A phenylalanine on a loop, with a leucine beside it, marks the binding site on this target, a DUF2513 domain-containing protein from Lactobacillaceae. Nearby strands add a mix of hydrophobic, polar and charged side chains. The binder is a helical minibinder of 66 residues. All structures and binding effects here are predicted, and nothing has been measured.

Target sequence: MEFNKNVVRILLINIENKQLSDDFLNVLTAKNVHDNIQESLEYVEYYLHILSEGGFIDLIENGEIFINRLTYKGQSLLDNIRNQQVWDTVLAKTSKLNSVSLDVISITAENVVLELIDI

Starting binder: SRVEALERRLERVMSTIRERGPTPETVEEALALLRELRAATSDPPRRNSYMRTAIELVILQRAAAQ

Predicted complex (target, then binder):
Amino acid sequence: MEFNKNVVRILLINIENKQLSDDFLNVLTAKNVHDNIQESLEYVEYYLHILSEGGFIDLIENGEIFINRLTYKGQSLLDNIRNQQVWDTVLAKTSKLNSVSLDVISITAENVVLELIDI
Amino acid sequence: SRVEALERRLERVMSTIRERGPTPETVEEALALLRELRAATSDPPRRNSYMRTAIELVILQRAAAQ
């Protein structure tokens, strides 16, 4: 399965939106996200596990996958890539490689941000 | 403080739910306390704790429904 960077960004946005919503008592699950972003449940579960293993989100598994929150690392990544100019640049810089890891994407995003603020 | 008093009351309600199972009355009380606590503080560690409690409540309700 080819790695889809855009799905990662969409998942992080959806998780942040839930954390900020007034309906926090309607907890977020893999099934909720699957319905919301129109990707298969298996595909959503795959990316949620990758994000959790990488330390970007916190999951609770009990019969199904519950999404607790973005971690500090996950929020930091999202803060950098929510900006469309940053995201487009990350995609351009990483498009020359057949596959890149989440950690490489995260470092790339940080570097793009630093370049924009000219340090 | 008020937040600490509400948190202690929430823990007592959750303890009852864990021991005896959820009822419409205990679930409604837990939800009301969670809403009040969310309104009373924006402290991130506390908000994270309230989300975990909400997830636990859902899990307990599912277990009781089966």
């Amino acid at each position: 399965m080819e790695f889809n960077k855009n799905v990662v960004r969409i998942l992080l946005i959806n998780i942040e939106n839930k954390q900020l919503s007034d309906d926090f008592l309607n907890v977020l699950t893999a099934k909720n996200v699957h319905d919301n972003i129109q990707e298969s449940l298996e595909y959503v579960e795959y990316y949620l596990h990758i994000l959790s293993e990488g330390g970007f989100i916190d999951l609770i598994e009990n019969g199904e996958i519950f999404i607790n929150r973005l971690t500090y690392k996950g929020q930091s990544l999202l803060d950098n890539i929510r900006n469309q100019q940053v995201w487009d640049t990350v995609l351009a810089k990483t498009s020359k490689l057949n596959s890149v890891s989440l950690d490489v994407i995260s470092i790339t995003a940080e570097n793009v941000v630093l370049e924009l603020i000219d340090i | 403080s008020r937040v600490e008093a509400l948190e202690r009351r929430l823990e007592r309600v959750m303890s009852t739910i864990r021991e005896r199972g959820p009822t419409p009355e205990t679930v409604e009380e837990a939800l009301a306390l969670l809403r009040e606590l969310r309104a009373a503080t924006s402290d991130p560690p506390r908000r994270n704790s309230y989300m975990r409690t909400a997830i636990e409540l859902v899990i307990l309700q599912r277990a009781a429904a089966q």

At the start, binder helix 2 sets L31, L34 and R35 against target L25, and R38 against target F24. Helix 3 meets F24 with Y50 and M51, then crosses the target's strands with I55, V58 and I59, flanked by salt bridges from R52 to target D58 and from R62 to target E64. Each mutant is made from the best design so far, the incumbent, and compared with it.

## Mutant 1: I59L

Does it matter if I59L swaps a helix 3 side chain for its isomer?

Predicted affinity decreases, and the starting design stays. Binder I59 rests on target N62 and F66, whereas the mutant cannot be placed confidently on the target. Leucine is similarly hydrophobic but branches farther from the backbone, so shape probably matters here.

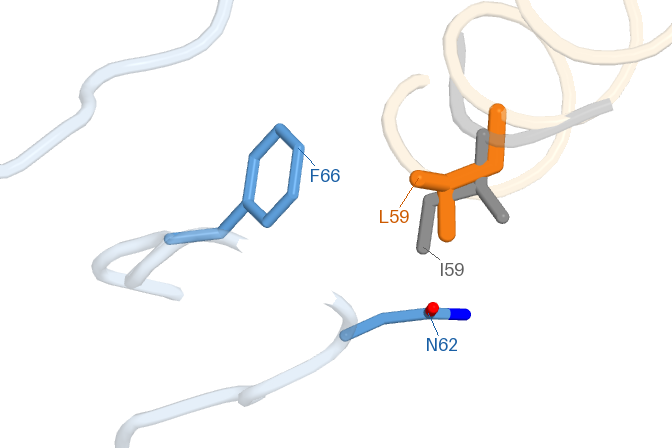
I59L beside target N62 and F66, with the old side chain gray, the new one orange and target residues blue. The close-ups each come from a single predicted structure, whose polar contacts are dashed; some don't hold up in repeat predictions, and the text doesn't count them.

## Mutant 2: R38Y

What happens when R38Y puts an aromatic ring on helix 2?

The mutation is predicted to diminish binding and is dropped. Binder R38 lies against target F24 and hydrogen-bonds to the backbone of target S21. No reliable complex emerges with tyrosine, whose rigid ring may be unable to match arginine's flexible reach.

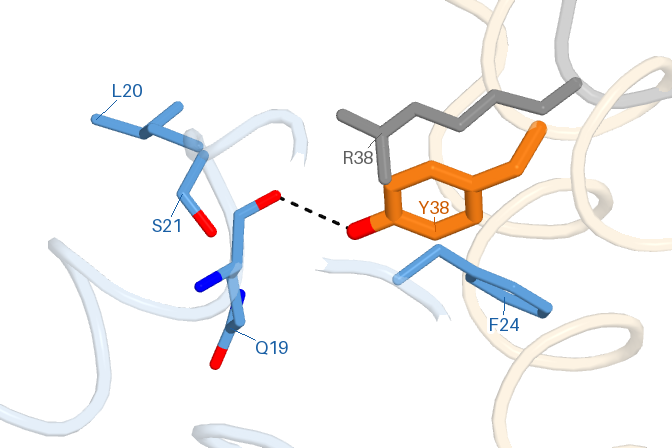
R38Y with target Q19, L20, S21 and F24.

## Mutant 3: N48Q

N48Q lengthens a helix 3 amide by one methylene; what follows?

Predicted affinity increases, making this the incumbent. Both side chains touch target R69, and binder R38 loses its hydrogen bond to the target S21 backbone, so the contacts do not explain the gain.

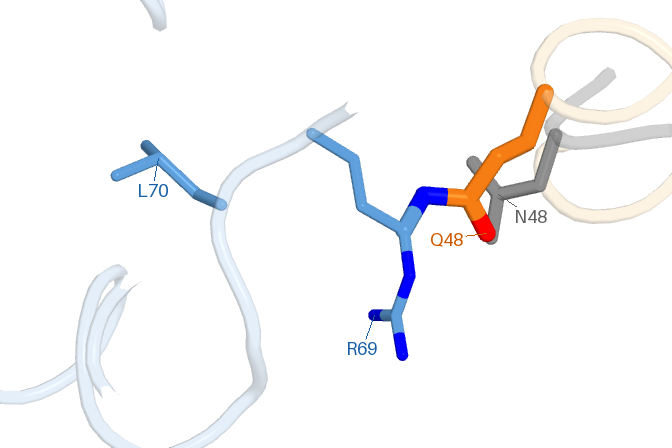
N48Q near target R69 and L70.

## Mutant 4: L34S, R47Q, M51Q, R62I

How does the binder respond to L34S on helix 2 with R47Q, M51Q and R62I on helix 3?

Predicted affinity decreases sharply, and none is kept. In the incumbent, L34 and M51 cover target L25 and F24 respectively, R47 hydrogen-bonds to the target Q19 backbone, and R62 pairs with target E64. The mutant has no dependable binding geometry. Lost hydrophobic surface and lost charge could both contribute, but no single mutation can be blamed.

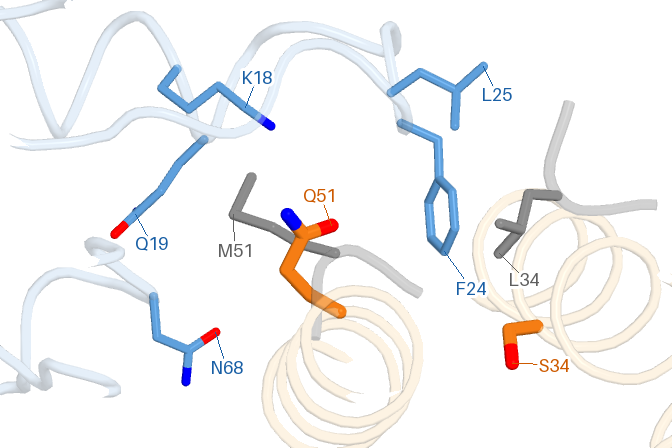
M51Q and L34S with target K18, Q19, F24, L25 and N68.

## Mutant 5: V58F

What does the larger side chain of V58F do on helix 3?

It is predicted to diminish binding, so valine stays. Binder V58 sits against target V27 and F66, and with phenylalanine the binder's placement becomes uncertain. The ring may be too bulky for that space.

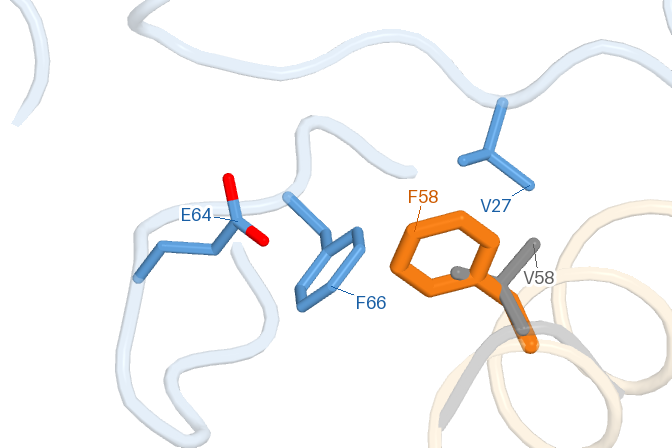
V58F among target V27, E64 and F66.

## Mutant 6: R52L

What is the effect of removing a helix 3 charge with R52L?

Predicted affinity is essentially unchanged, and the incumbent stands. Its R52 leans on target I60, while leucine only grazes target I60 and N68. This suggests that arginine is dispensable here.

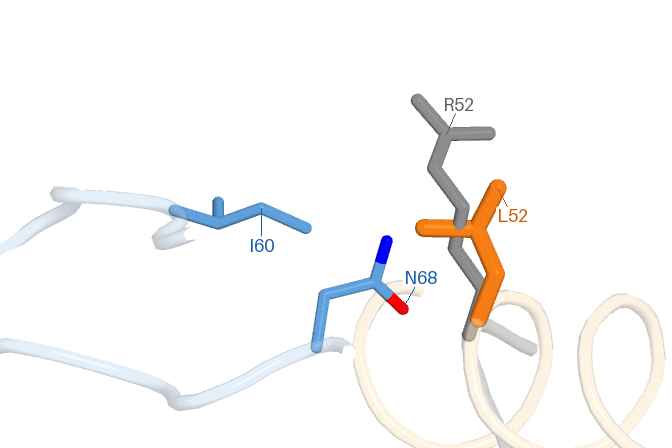
R52L beside target I60 and N68.

## Mutant 7: P24D, L34Y, Q48H, A54V

What comes of combining P24D and L34Y on helix 2 with Q48H and A54V on helix 3?

Together they are predicted to diminish binding greatly and are discarded. Binder P24 has no lasting target contact, L34 meets target L25, Q48 meets target R69, and A54 brushes target L25 and V27. The mutant yields no trustworthy complex. Larger residues at binder positions 34 and 54 might crowd the target loop, though neither is tested alone.

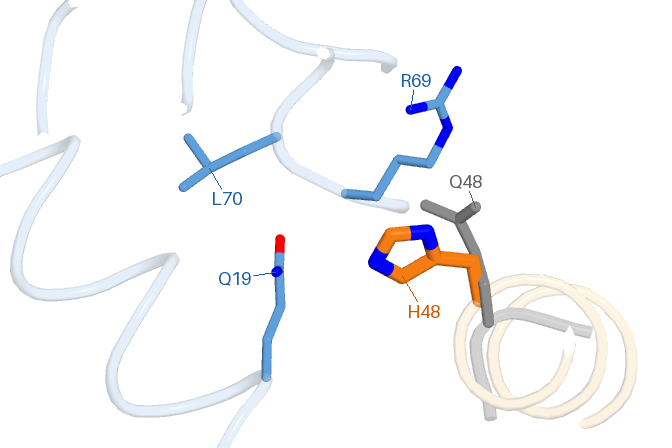
Q48H with target Q19, R69 and L70.

## Mutant 8: R52V

How does R52V, with its short, branched side chain, compare with the incumbent?

Predicted affinity decreases, and R52 remains. Arginine's contact with target I60 gives way to a binder with no clear placement. The contacts leave open why leucine is tolerated here and valine is not.

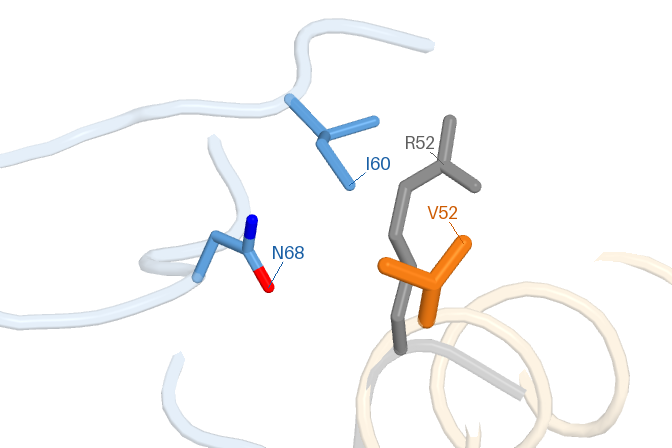
R52V beside target I60 and N68.

## Mutant 9: L31Q

What if L31Q makes a helix 2 position polar?

Predicted affinity increases greatly, and the mutant becomes the incumbent. Binder L31 only skims target L25, whereas Q31 settles against it. Binder R38 also gains hydrogen bonds to the backbone of target Q19 and S21. Glutamine can pack with its methylenes while leaving its amide in water, which may let helix 2 sit better along the loop.

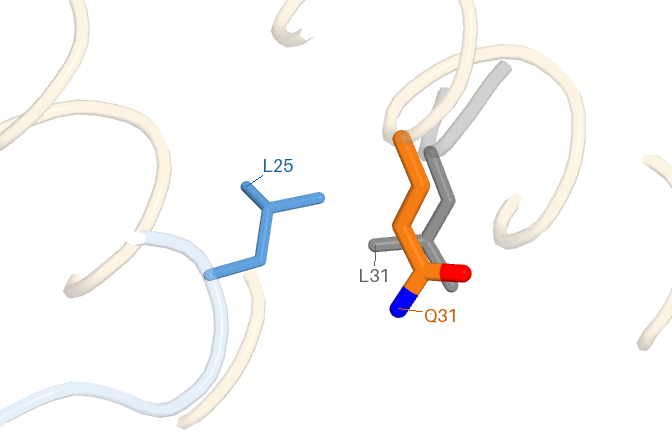
L31Q next to target L25.

## Mutant 10: I17L, P45G, M51Q, R52P

Where does I17L on helix 1 lead when joined by P45G, M51Q and R52P on helix 3?

The set is predicted to boost binding, and all four are carried forward. Binder positions 17 and 45 make no steady target contact before or after. Q51 keeps methionine's contact with target F24 and adds a hydrogen bond to that residue's backbone. Binder position 52 shifts from target I60 to N68, and binder V58 loses touch with target F66.

The new hydrogen bond is a plausible contributor, but its effect is not isolated. M51Q also appears in mutant 4, which shows how little a combination says about one member.

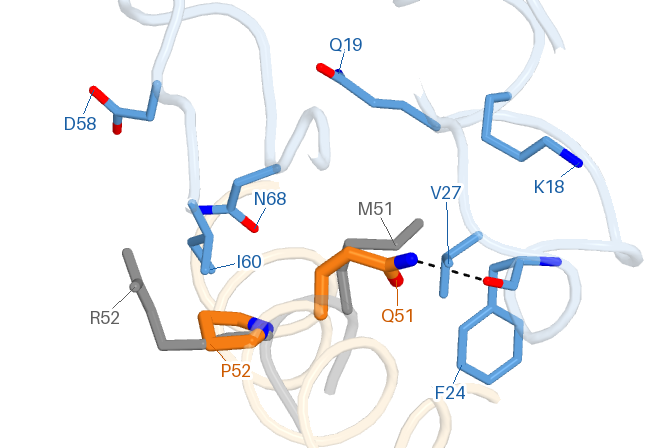
M51Q and R52P with target residues including F24, D58, I60 and N68.

## Mutant 11: P52H

What happens when P52H replaces the new proline?

Predicted affinity decreases, so proline stays. Binder P52 rests on target N68; histidine meets target I60 instead, and binder V58 regains target F66. Proline may seat this version of helix 3 more favorably, and a recovered contact evidently need not improve the prediction.

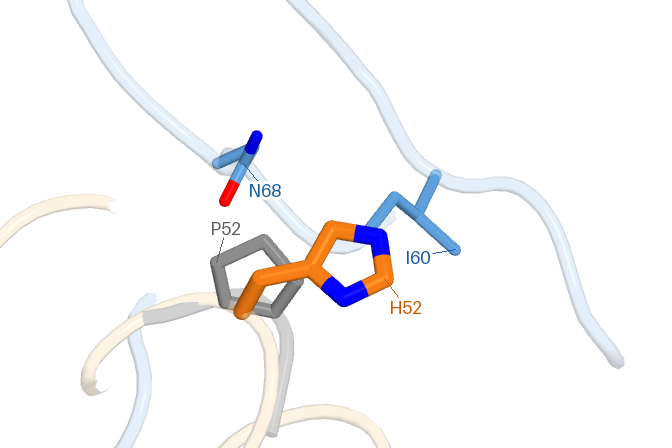
P52H with target I60 and N68.

## Mutant 12: L34I, A54E, I55A, I59M

How do L34I on helix 2 and A54E, I55A and I59M on helix 3 fare together?

They bring a large decrease in predicted affinity and are rejected. In the incumbent, I55 nestles among target V27, I60, F66 and N68, with I59 on target N62 and F66. Binder L34 covers target F24 and L25, and A54 lightly touches target L25 and V27. The mutant finds no convincing position. Alanine at 55 could leave a cavity, and glutamate at 54 could put charge against a hydrophobic surface, but these effects cannot be separated.

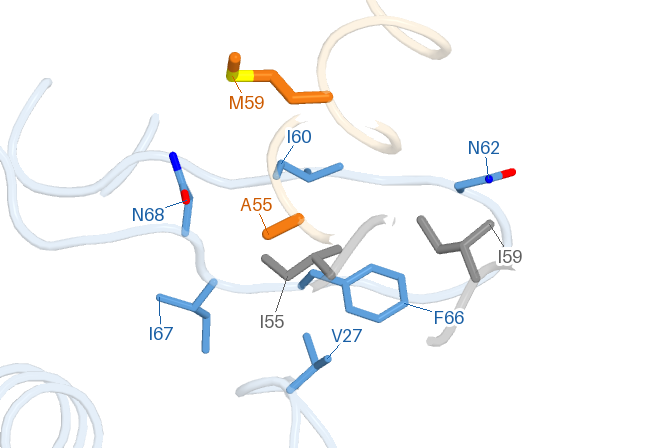
I55A and I59M with target V27, I60, N62, F66, I67 and N68.

## Mutant 13: A54G

What follows when A54G removes a single methyl group from helix 3?

Predicted affinity decreases steeply, and alanine is retained. Binder A54 makes only glancing contact with target L25 and V27, yet without it no confident complex forms. So light a contact hardly explains the loss; glycine's flexibility may destabilize the helix that presents binder I55, V58 and I59.

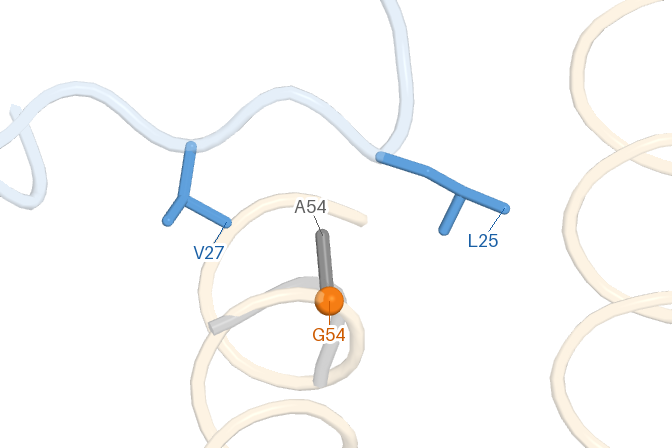
A54G near target L25 and V27.

## Mutant 14: Q48V, Q51N, P52T, V58M

What results from resurfacing helix 3 with Q48V, Q51N, P52T and V58M?

The combination is predicted to diminish binding strongly, and the incumbent holds. Binder position 48 moves from target Q19 to R69. N51 gives up target F24 to hydrogen-bond with target N68 and its backbone, T52 turns proline's contact with N68 into a hydrogen bond, and M58 reaches target F66 as well as V27. The new strand contacts may not repay the loss of the loop contact, although no mutation is isolated.

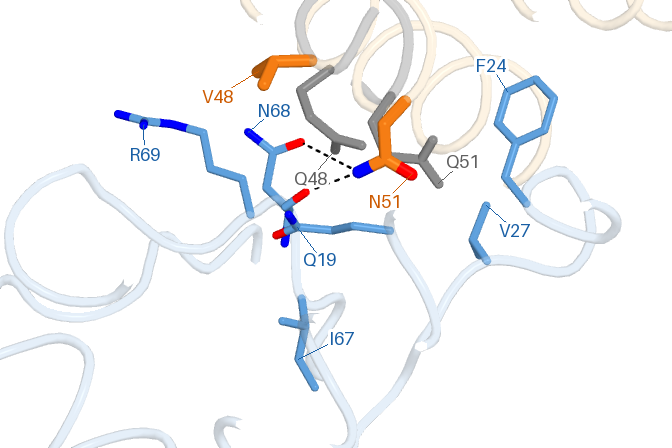
Q51N and Q48V with target residues including Q19, F24, N68 and R69.

## Mutant 15: Q31L, L34I, Q48L, I59L

What do Q31L and L34I on helix 2 do alongside Q48L and I59L on helix 3?

Predicted affinity decreases markedly, and all are set aside. In the incumbent, Q31 meets target L25, L34 meets target F24 and L25, Q48 meets target Q19, and I59 meets target N62 and F66. The mutant's placement is unresolved. The result agrees with mutants 1 and 9, where leucine is the poorer choice at binder positions 59 and 31, though each mutation's share is unknown.

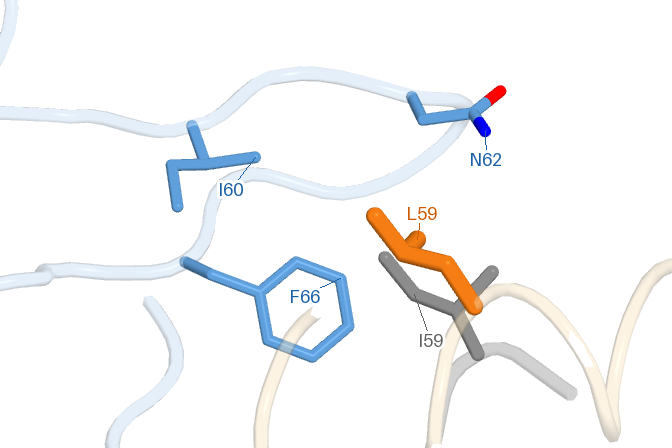
I59L with target I60, N62 and F66.

## Mutant 16: Q51R

How does Q51R, a longer and charged side chain on helix 3, affect the design?

It is predicted to diminish binding severely, so glutamine stays. Binder Q51 lies on target F24 and bonds to its backbone, whereas arginine does both with target N68. Binder R38 loses its bond to the target Q19 backbone, while binder V58 regains target F66. As in mutant 14, position 51 trades F24 for N68, suggesting that a hydrogen bond's partner matters more than its mere presence.

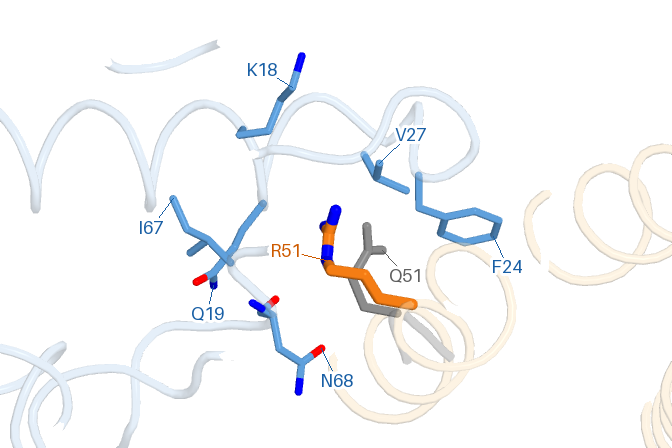
Q51R with target residues including Q19, F24 and N68.

## The final design

The best design is mutant 10, carrying I17L, L31Q, P45G, N48Q, M51Q and R52P. Its modelled interface is confident, and its predicted affinity is far above that of the start.

Final binder: SRVEALERRLERVMSTLRERGPTPETVEEAQALLRELRAATSDPGRRQSYQPTAIELVILQRAAAQ

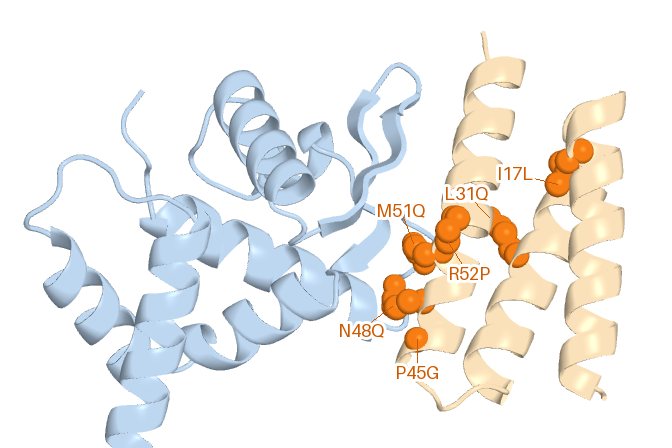
The final complex, with the target pale blue, the binder pale orange and side chains that differ from the start as orange spheres.

## What this target wants

Around target F24 and L25, the predictions favor long side chains with polar tips alongside the binder's hydrophobic L34. Glutamine at 31 and arginine at 35 lie along the loop, arginine at 38 bonds to the target backbone at Q19 and S21, and glutamine at 51 bonds to it at F24. Glutamine is also preferred to asparagine at binder position 48.

Over target V27, I60 and F66, the favored design uses compact hydrophobic residues, I55, V58 and I59, with alanine at 54 and R62 paired with target E64. Proline suits binder position 52 in the final context. Support for L34, I55 and R62 comes only from contacts and combined mutations, and for R35 from contacts alone.

The predictions argue against aromatic replacements at binder positions 38 and 58, glycine at 54, leucine at 31 or 59, valine or histidine at 52, and side chains at 51 that leave target F24 for N68.